An antibody Fv against a Streptococcus suis helix-turn-helix regulator

The surface covered by the binder consisted of several helical stretches and their neighbouring loops, with a mixture of charged, polar and hydrophobic side chains. It belonged to a helix-turn-helix transcriptional regulator from Streptococcus suis, possibly a single domain of that protein. All structures and binding outcomes described here were computed predictions, not experimental measurements.

Target sequence: MKYQNNIQKIRKQHKLTQQELADEVGITSRTLQRYESGESEIKLSKATILADYFDVPVSEIVNYNVPEDSVIITKDTYDLLVDGFNKYEAIKSSIRNLLDL

Starting Fv: VH: EVQLQESGPSLVKPSQTLSLTCSVTGDSITRGSQSWIRKFPGNKLEYMGYINYDGYVKYHPSLKSRISITRDTSKNQHYLQLSSVTTEDTATYYCANIRKGYWGEGTLVTVSA VL: DIVLTQSPATLSVTPGDSVSLSCRASQSVDLLLHWYQQKSHESPRLLIKYTEIRASGIPSRFSGSGSGTDFTLSINSVETEDFGMYFCQQKRRRPETFGGGTKLEIK

The two are predicted to dock like this:
């Protein structure tokens, strides 16, 4: 069974060798190679360290699938977007009323 | 052998900009991230921010309006600027590669009229 | 902010003793807790990263343990070179805060 993840992609984006990254998470480079190829499932504890190290959500490390019509955002971001949308709709409505006069 | 050395003025007046240089030898600043940390009187440490290998910066939120971290890869140096300083910014300032565990010797900067 | 409370504030020991230093977080930091050593007139040195992983070149007498809110740095058979300040740091949430430190001093 192959366990898909984004570890190799992200590691290369950060210009790190396998040995350099393996040392950060306390594993051998061979174990990291097996994680990257999908031959071994990465432990959640190691995925958490990788996520912190790369400053990304754990979901980006483990390639967690979000439905194509969906996104994951924080509650604060959601509230901000809703507020902005409501203000836009109110402004749009006001402009339409003025123009109809 | 990796060495980091801070340099800059040891005395800065309030409202001025604190400017420090970190000179790195023995490794390229394009191979990792470089951080700035300060130690206040009373041994309190504060992580100020970093510049990553690709030039991306991230700052401590409380400093975000006053701090700038930049670099010159041709000189293998990175720089800290902290604007509008007060006496509360008096501290020993360190540059560091946190990932590899290397720290500079630190430089005391006193903010005083 | 996440407050890290280190105890004791000062620990007086004789070389050869084994000691434990505590760091307690005001909320969970998962495993994202680091330990630093700072000797007099020296810069801080990373000892333990991510709770239990020794940094390169750190002697095996240093070990870390814990999770969530309670963390311990252990030193088996303290050597004279080990005296100084020890700080914990969390990277779970911004700002990345430090503890107030524990001073390890000769009895």
């Amino acid at each position: 069974m192959k366990y898909q993840n984004n570890i190799q992609k992200i590691r290369k984006q950060h210009k790190l060798t396998q040995q350099e990254l393996a040392d950060e998470v306390g594993i051998t480079s061979r174990t990291l190679q097996r994680y990257e190829s999908g031959e071994s499932e990465i432990k959640l504890s190691k995925a958490t360290i990788l996520a912190d190290y790369f400053d990304v959500p754990v979901s980006e490390i483990v390639n967690y699938n979000v439905p194509e019509d969906s996104v994951i955002i924080t509650k604060d971001t959601y509230d901000l977007l809703v507020d902005g949308f409501n203000k836009y709709e109110a402004i749009k409505s006001s402009i339409r009323n003025l123009l109809d006069l | 052998e990796v060495q980091l050395q801070e340099s800059g003025p040891s005395l800065v007046k309030p409202s001025q900009t604190l400017s420090l240089t970190c000179s790195v030898t023995g490794d390229s600043i394009t191979r990792g991230s470089q951080s700035w940390i300060r130690k206040f009187p009373g041994n309190k440490l504060e992580y100020m921010g970093y510049i990553n290998y690709d030039g991306y910066v991230k700052y401590h939120p409380s400093l975000k309006s006053r701090i700038s971290i930049t670099r010159d890869t041709s000189k293998n140096q990175h720089y800290l600027q902290l604007s509008s300083v007060t006496t509360e910014d008096t501290a020993t300032y360190y540059c560091a590669n946190i990932r590899k565990g290397y720290w500079g010797e630190g430089t005391l900067v006193t903010v005083s009229a | 902010d996440i407050v890290l409370t280190q105890s004791p504030a000062t620990l007086s020991v004789t070389p050869g003793d084994s000691v434990s230093l505590s760091c307690r977080a005001s909320q969970s930091v998962d495993l994202l807790l680091h330990w630093y050593q700072q000797k007099s007139h020296e810069s801080p040195r990373l000892l333990i990263k991510y709770t239990e992983i020794r940094a390169s070149g750190i002697p095996s007498r240093f070990s870390g343990s814990g999770s969530g809110t309670d963390f311990t740095l252990s030193i088996n058979s303290v050597e004279t070179e080990d005296f100084g300040m020890y700080f914990c740091q969390q990277k779970r949430r911004r700002p990345e805060t430090f503890g107030g430190g524990t001073k390890l001093e000769i009895k």

Binder residues are labelled HC (heavy chain) or LC (light chain) and numbered sequentially along each chain; residues with neither label are the target's. Each candidate was built from, and compared with, the best design so far, called the working design. Initially this was the starting Fv, which could not be placed reliably on the target.

The first candidate carried glycine in place of LC Tyr50 and leucine in place of LC Ile53, both in CDR-L2, with arginine in place of LC Lys91 in CDR-L3. It was inferior by the score. Glycine removed a large aromatic side chain, whereas the other swaps were conservative, but the binding mode remained too uncertain to assign a cause.

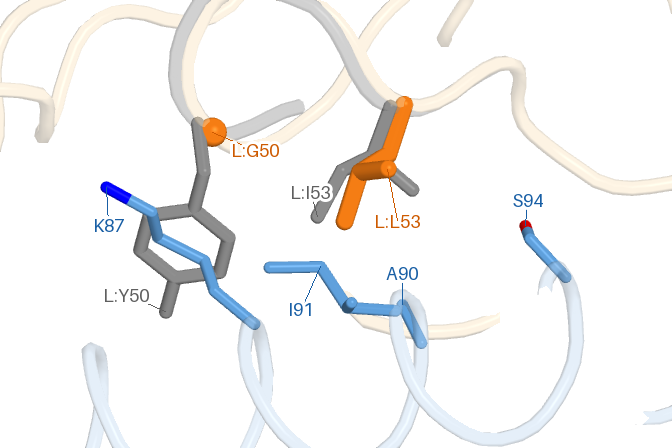
The LC Tyr50 and LC Ile53 swaps overlaid near target Lys87, Ile91 and Ser94, with old side chains gray, new ones orange and target residues blue. Only one of the repeated predictions is pictured each time, with dashes for its possible hydrogen bonds; the text counts only contacts that most of the models share.

Methionine in place of HC Tyr53 in CDR-H2, together with aspartate in place of framework LC Lys49, was predicted to be harmful. The pair removed a ring and reversed a charge, again without yielding dependable contacts.

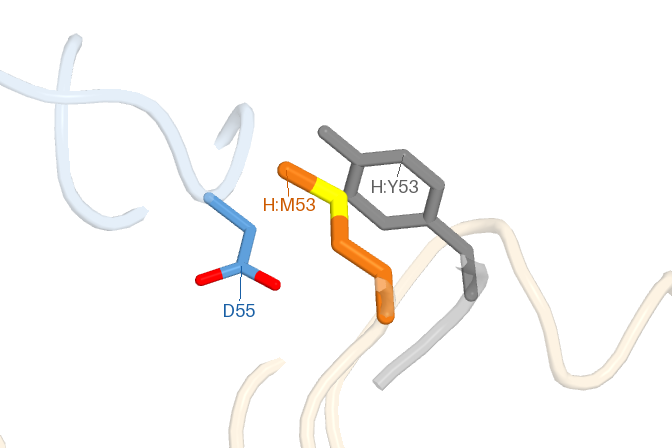
Methionine overlaid on HC Tyr53 near target Asp55.

The third candidate had lysine in place of HC Arg31 in CDR-H1 and arginine in place of both LC Lys49 and LC Lys91. These swaps were predicted to be harmless, though they brought no gain. Each preserved a positive charge, and the position of the Fv stayed unresolved.

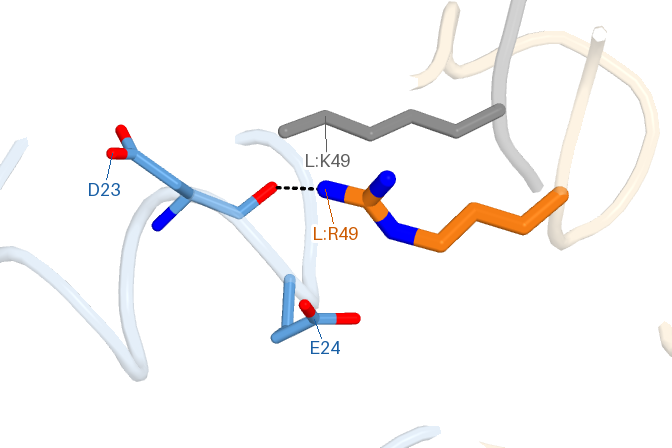
Arginine in place of LC Lys49 near target Asp23 and Glu24.

With histidine in place of HC Tyr53 and asparagine in place of LC Tyr50, the fourth candidate was inferior by the score. Both replacements could form hydrogen bonds but offered less packing surface than tyrosine. No reliable pose was available to show whether that mattered.

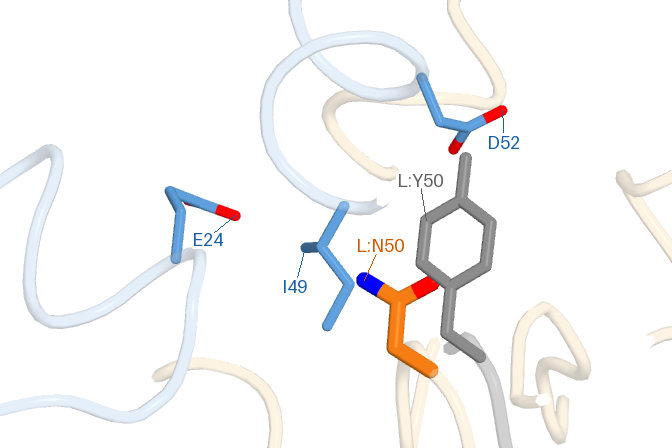
Asparagine overlaid on LC Tyr50 near target Glu24, Ile49 and Asp52.

The fifth combined lysine in place of HC Arg99 in CDR-H3 with asparagine in place of LC Tyr50, and was predicted to be harmful. The heavy-chain swap kept its charge, so the lost tyrosine was a plausible cause, although the uncertain placement gave no structural evidence.

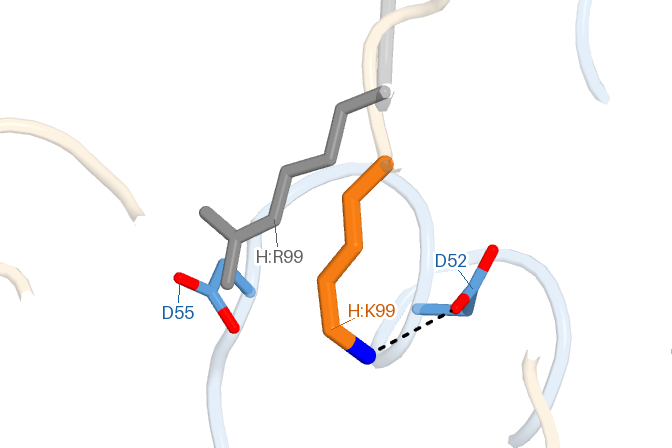
Lysine overlaid on HC Arg99 near target Asp52 and Asp55.

Aspartate in place of HC Tyr53, isoleucine in place of LC Leu32 in CDR-L1 and asparagine in place of LC Tyr50 made the sixth candidate inferior by the score. Two aromatic residues had given way to short polar ones, and no interface could be defined.

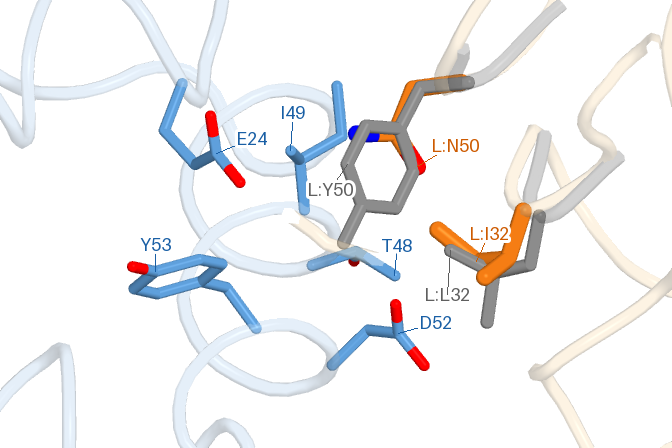
The LC Leu32 and LC Tyr50 swaps near target Thr48, Ile49, Asp52 and Tyr53.

The seventh candidate had alanine in place of HC Tyr53 and threonine in place of both LC Tyr50 and LC Ile53. The set was predicted to be harmful. All three swaps reduced hydrophobic surface, but the pose was still too doubtful to explain the result. The starting Fv remained the working design.

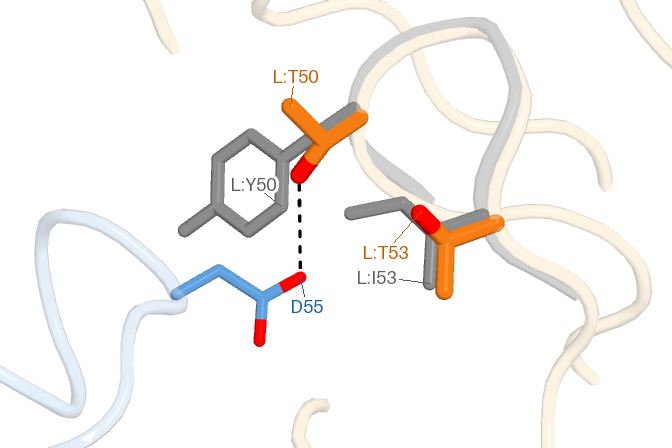
Threonines overlaid on LC Tyr50 and LC Ile53 near target Asp55.

Histidine in place of HC Arg31, asparagine in place of HC Tyr50 in CDR-H2 and tyrosine in place of LC Lys49 left the eighth candidate about level by the score. Contacts could now be assigned: LC Tyr49 lay against Glu24 and hydrogen-bonded to its backbone, while neither new heavy-chain residue engaged the target consistently. The swaps were not kept.

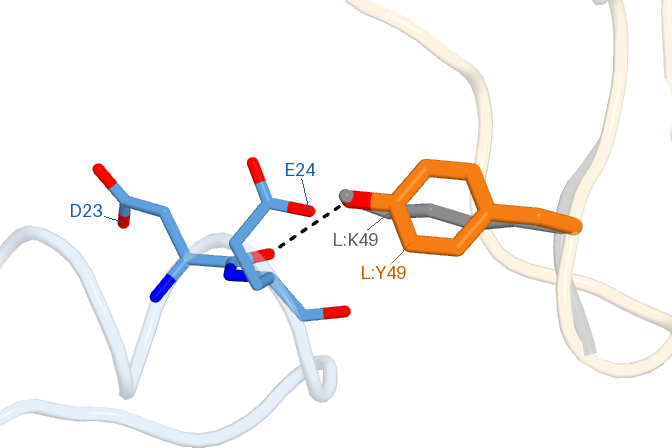
Tyrosine in place of LC Lys49 near target Asp23 and Glu24.

The ninth candidate carried glutamine in place of HC Arg99 and arginine in place of HC Lys100, both in CDR-H3, with arginine in place of LC Lys91. It was far superior by the score and became the working design. Where the parent had no defined interface, HC Gln99 now hydrogen-bonded to Asp55 and the backbone of Asp52 and rested against target Tyr53. LC Arg91 packed against Asp52 and formed salt bridges with both aspartates. HC Arg100 only grazed Leu16, Glu24 and target Tyr53.

A neutral amide beside a positive guanidinium group seemed well matched to this acidic patch, supplying hydrogen bonds without crowding two positive charges together. LC Arg91 had appeared in the first and third candidates without an overall gain, so it may have needed the CDR-H3 changes. No swap was tested alone.

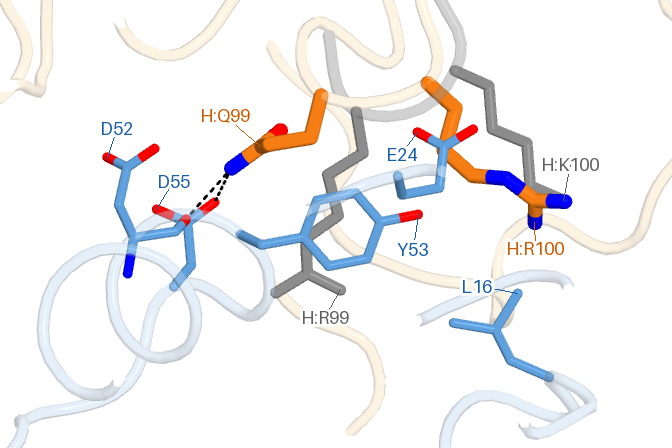
The HC Arg99 and HC Lys100 swaps overlaid near target Glu24, Asp52, Tyr53 and Asp55.

Asparagine in place of LC Glu52 and valine in place of LC Ile53, both in CDR-L2, were predicted to be helpful and were carried forward. The contacts did not explain the gain. LC position 52 made no lasting contact in either form, the valine kept the isoleucine's contact with Gly26 but lost Val25, and HC Tyr53 lost a hydrogen bond to Gln13. Removing a negative charge near Asp23 and Glu24 may have eased repulsion.

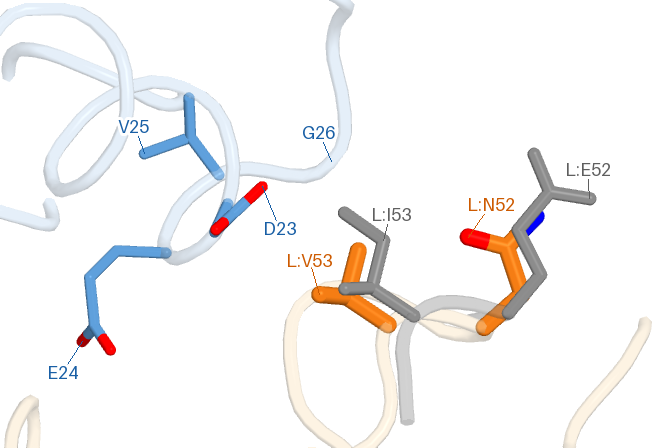
The LC Glu52 and LC Ile53 swaps near target Asp23, Glu24, Val25 and Gly26.

The eleventh candidate had glycine in place of HC Ser33 in CDR-H1, with arginine in place of HC Tyr50 and phenylalanine in place of HC Tyr56 in CDR-H2. It was inferior by the score and was set aside. The arginine formed a salt bridge with Asp55, against which the tyrosine had packed, and the phenylalanine made fuller contact with Thr74. However, glycine gave up the serine's hydrogen bond and packing with Asp55. HC Asn52 also lost its bond to the Asp55 backbone, and HC Gln99 lost its hold on the Asp52 backbone and target Tyr53. The added salt bridge apparently could not compensate for the disrupted network.

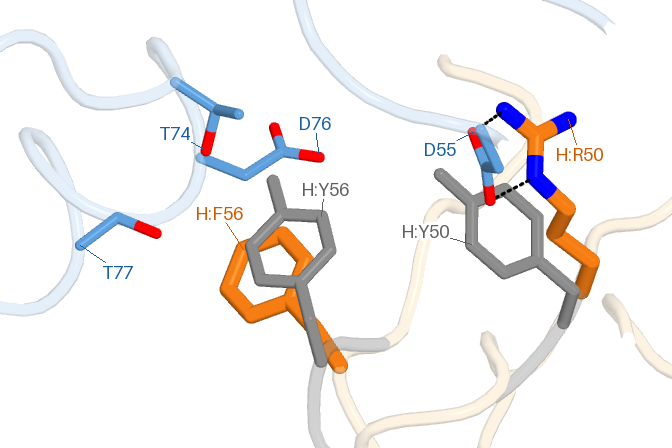
The HC Tyr50 and HC Tyr56 swaps near target Asp55, Thr74, Asp76 and Thr77.

Threonine in place of LC Leu32, phenylalanine in place of LC Tyr50 and lysine in place of LC Arg94 in CDR-L3 were together predicted to be harmless, with no clear benefit. The threonine lost the leucine's packing on Ile49 but hydrogen-bonded to Asp52. The phenylalanine, lacking a hydroxyl, lost the bonds to Asp52 and the target Tyr53 backbone, yet still lay against Ile49 and target Tyr53 and reached Val25. The lysine formed a salt bridge with Asp55, where the arginine had made no regular contact.

The pose also shifted. HC Thr30, HC Arg31 and HC Tyr50 gained polar contacts with Lys15, Glu20 and Asp55, respectively, while HC Ser33 and HC Asn52 lost their bonds to Asp55. Gains and losses appeared to cancel, and the working design was unchanged.

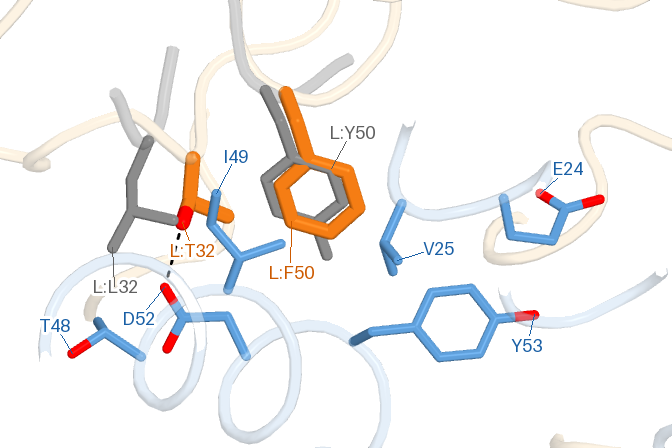
The LC Leu32 and LC Tyr50 swaps near target Val25, Ile49, Asp52 and Tyr53.

The thirteenth candidate carried arginine in place of HC Asp54 in CDR-H2, glutamate in place of LC Leu31 in CDR-L1 and valine in place of LC Thr51 in CDR-L2. Superior by the score, it became the working design. The aspartate had made no persistent contact, whereas the longer, positive arginine reached Glu60 in a salt bridge, despite lying near the like charge of Lys9. HC Tyr53 regained its hydrogen bond to Gln13 and packed against it, and HC Tyr56 gained contact with Ile73. LC Glu31 touched Ile49 as the leucine had, and LC position 51 stayed out of steady contact. The charge reversal was the likeliest contributor, though it was not isolated.

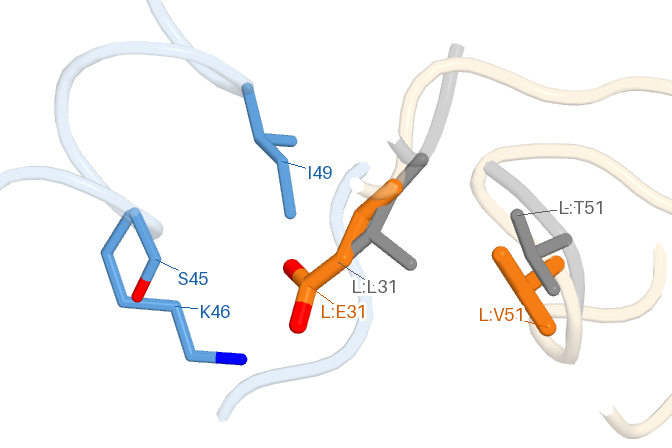
The LC Leu31 and LC Thr51 swaps near target Ser45, Lys46 and Ile49.

Lysine in place of HC Tyr53, with leucine in place of HC Ile98 in CDR-H3, was predicted to be harmful and was not retained. The tyrosine had packed against Gln13, His14 and Val56 and hydrogen-bonded to Gln13; the lysine only bonded to the Phe54 backbone. Neither residue at HC position 98 held the target. LC Glu31 gained a salt bridge with Lys46, but HC Arg31 lost contact with Lys15, HC Ser33 its packing on Asp55 and HC Asn52 its bond to the Asp55 backbone. A flexible chain probably filled this site less well than a broad ring.

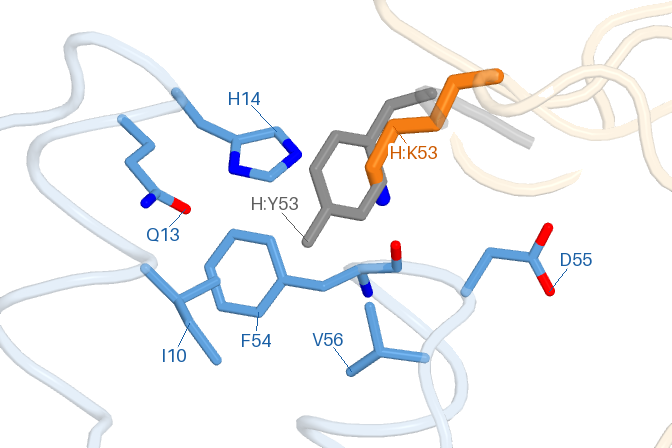
Lysine in place of HC Tyr53 near target Gln13, His14, Phe54 and Val56.

With tyrosine in place of HC Arg54 and valine in place of HC Gln99, the fifteenth candidate was inferior by the score and was dropped. The tyrosine exchanged the Glu60 salt bridge for packing on Val56. The valine still touched target Tyr53 but could not make the glutamine's hydrogen bonds to Asp52 and Asp55. Around Asp55, HC Tyr50 and HC Asn52 gained bonds, while the HC Ser33 contacts and the backbone bond from HC Asn52 disappeared. Both swaps had removed polar links to acidic residues, which plausibly accounted for the decline.

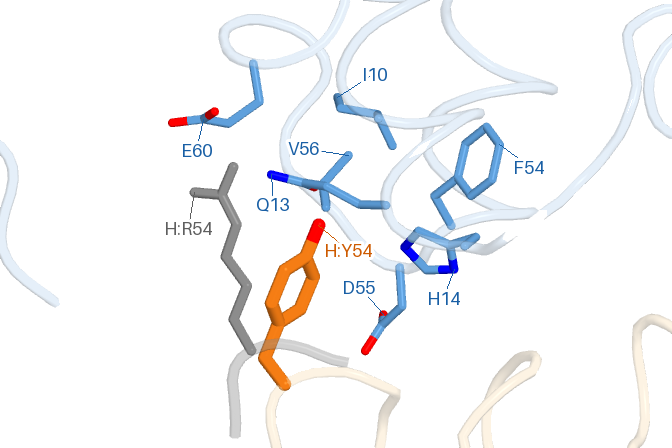
Tyrosine in place of HC Arg54 near target Asp55, Val56 and Glu60.

The sixteenth candidate had leucine in place of HC Tyr53 and lysine in place of both LC Tyr50 and LC Val53. It was far inferior by the score, and the Fv could no longer be placed with confidence. The swaps removed the ring lying against Gln13, His14 and Val56, the valine touching Gly26, and the ring that had packed on Val25, Ile49, Asp52 and target Tyr53 while hydrogen-bonding to the last two. Losing both aromatic anchors and bringing charge to a partly hydrophobic patch probably undermined the interface.

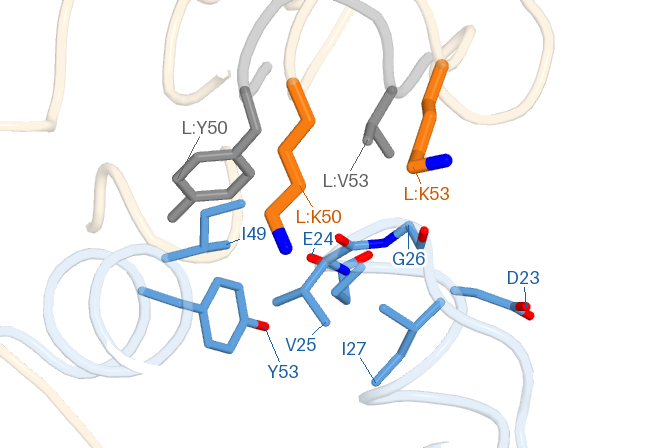
Lysines in place of LC Tyr50 and LC Val53, overlaid near target Glu24, Val25, Gly26 and Ile49.

The best design overall was the thirteenth candidate, which was far superior to the start by the score and had a moderately confident predicted interface. It carried HC Arg54, HC Gln99, HC Arg100, LC Glu31, LC Val51, LC Asn52, LC Val53 and LC Arg91.

Final Fv: VH: EVQLQESGPSLVKPSQTLSLTCSVTGDSITRGSQSWIRKFPGNKLEYMGYINYRGYVKYHPSLKSRISITRDTSKNQHYLQLSSVTTEDTATYYCANIQRGYWGEGTLVTVSA VL: DIVLTQSPATLSVTPGDSVSLSCRASQSVDELLHWYQQKSHESPRLLIKYVNVRASGIPSRFSGSGSGTDFTLSINSVETEDFGMYFCQQRRRRPETFGGGTKLEIK

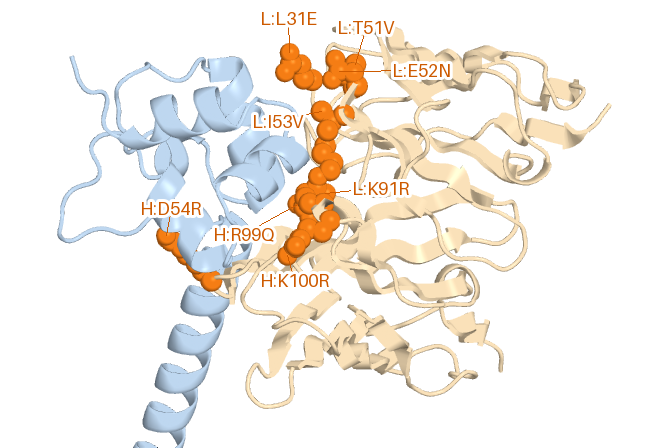
The final complex, with the target pale blue, the binder pale orange and side chains differing from the start shown as orange spheres.

The predictions favored an interface centred on target Asp52 and Asp55, met by arginine at LC 91 and neutral hydrogen-bonding side chains at HC 99, HC 33 and HC 52. They also favored an aromatic ring on either side: tyrosine at HC 53 against Gln13, His14 and Val56, and tyrosine, or possibly phenylalanine, at LC 50 against Val25, Ile49 and target Tyr53. In the final model, positive residues met the outlying acids, with HC Arg54 at Glu60, LC Lys49 at Glu24, LC Arg94 at Asp76 and framework HC Lys64 at Asp76 and Asp79. HC Tyr56, HC Val57 and HC Tyr59 added packing or backbone hydrogen bonds along the stretch from Ile73 to Thr77.

The predictions argued against non-aromatic residues at LC 50, against every replacement tried at HC 53, and against trading the hydrogen bonds around Asp55 for hydrophobic contact or an extra salt bridge. Because the swaps were always tested in groups, these preferences remained inferences.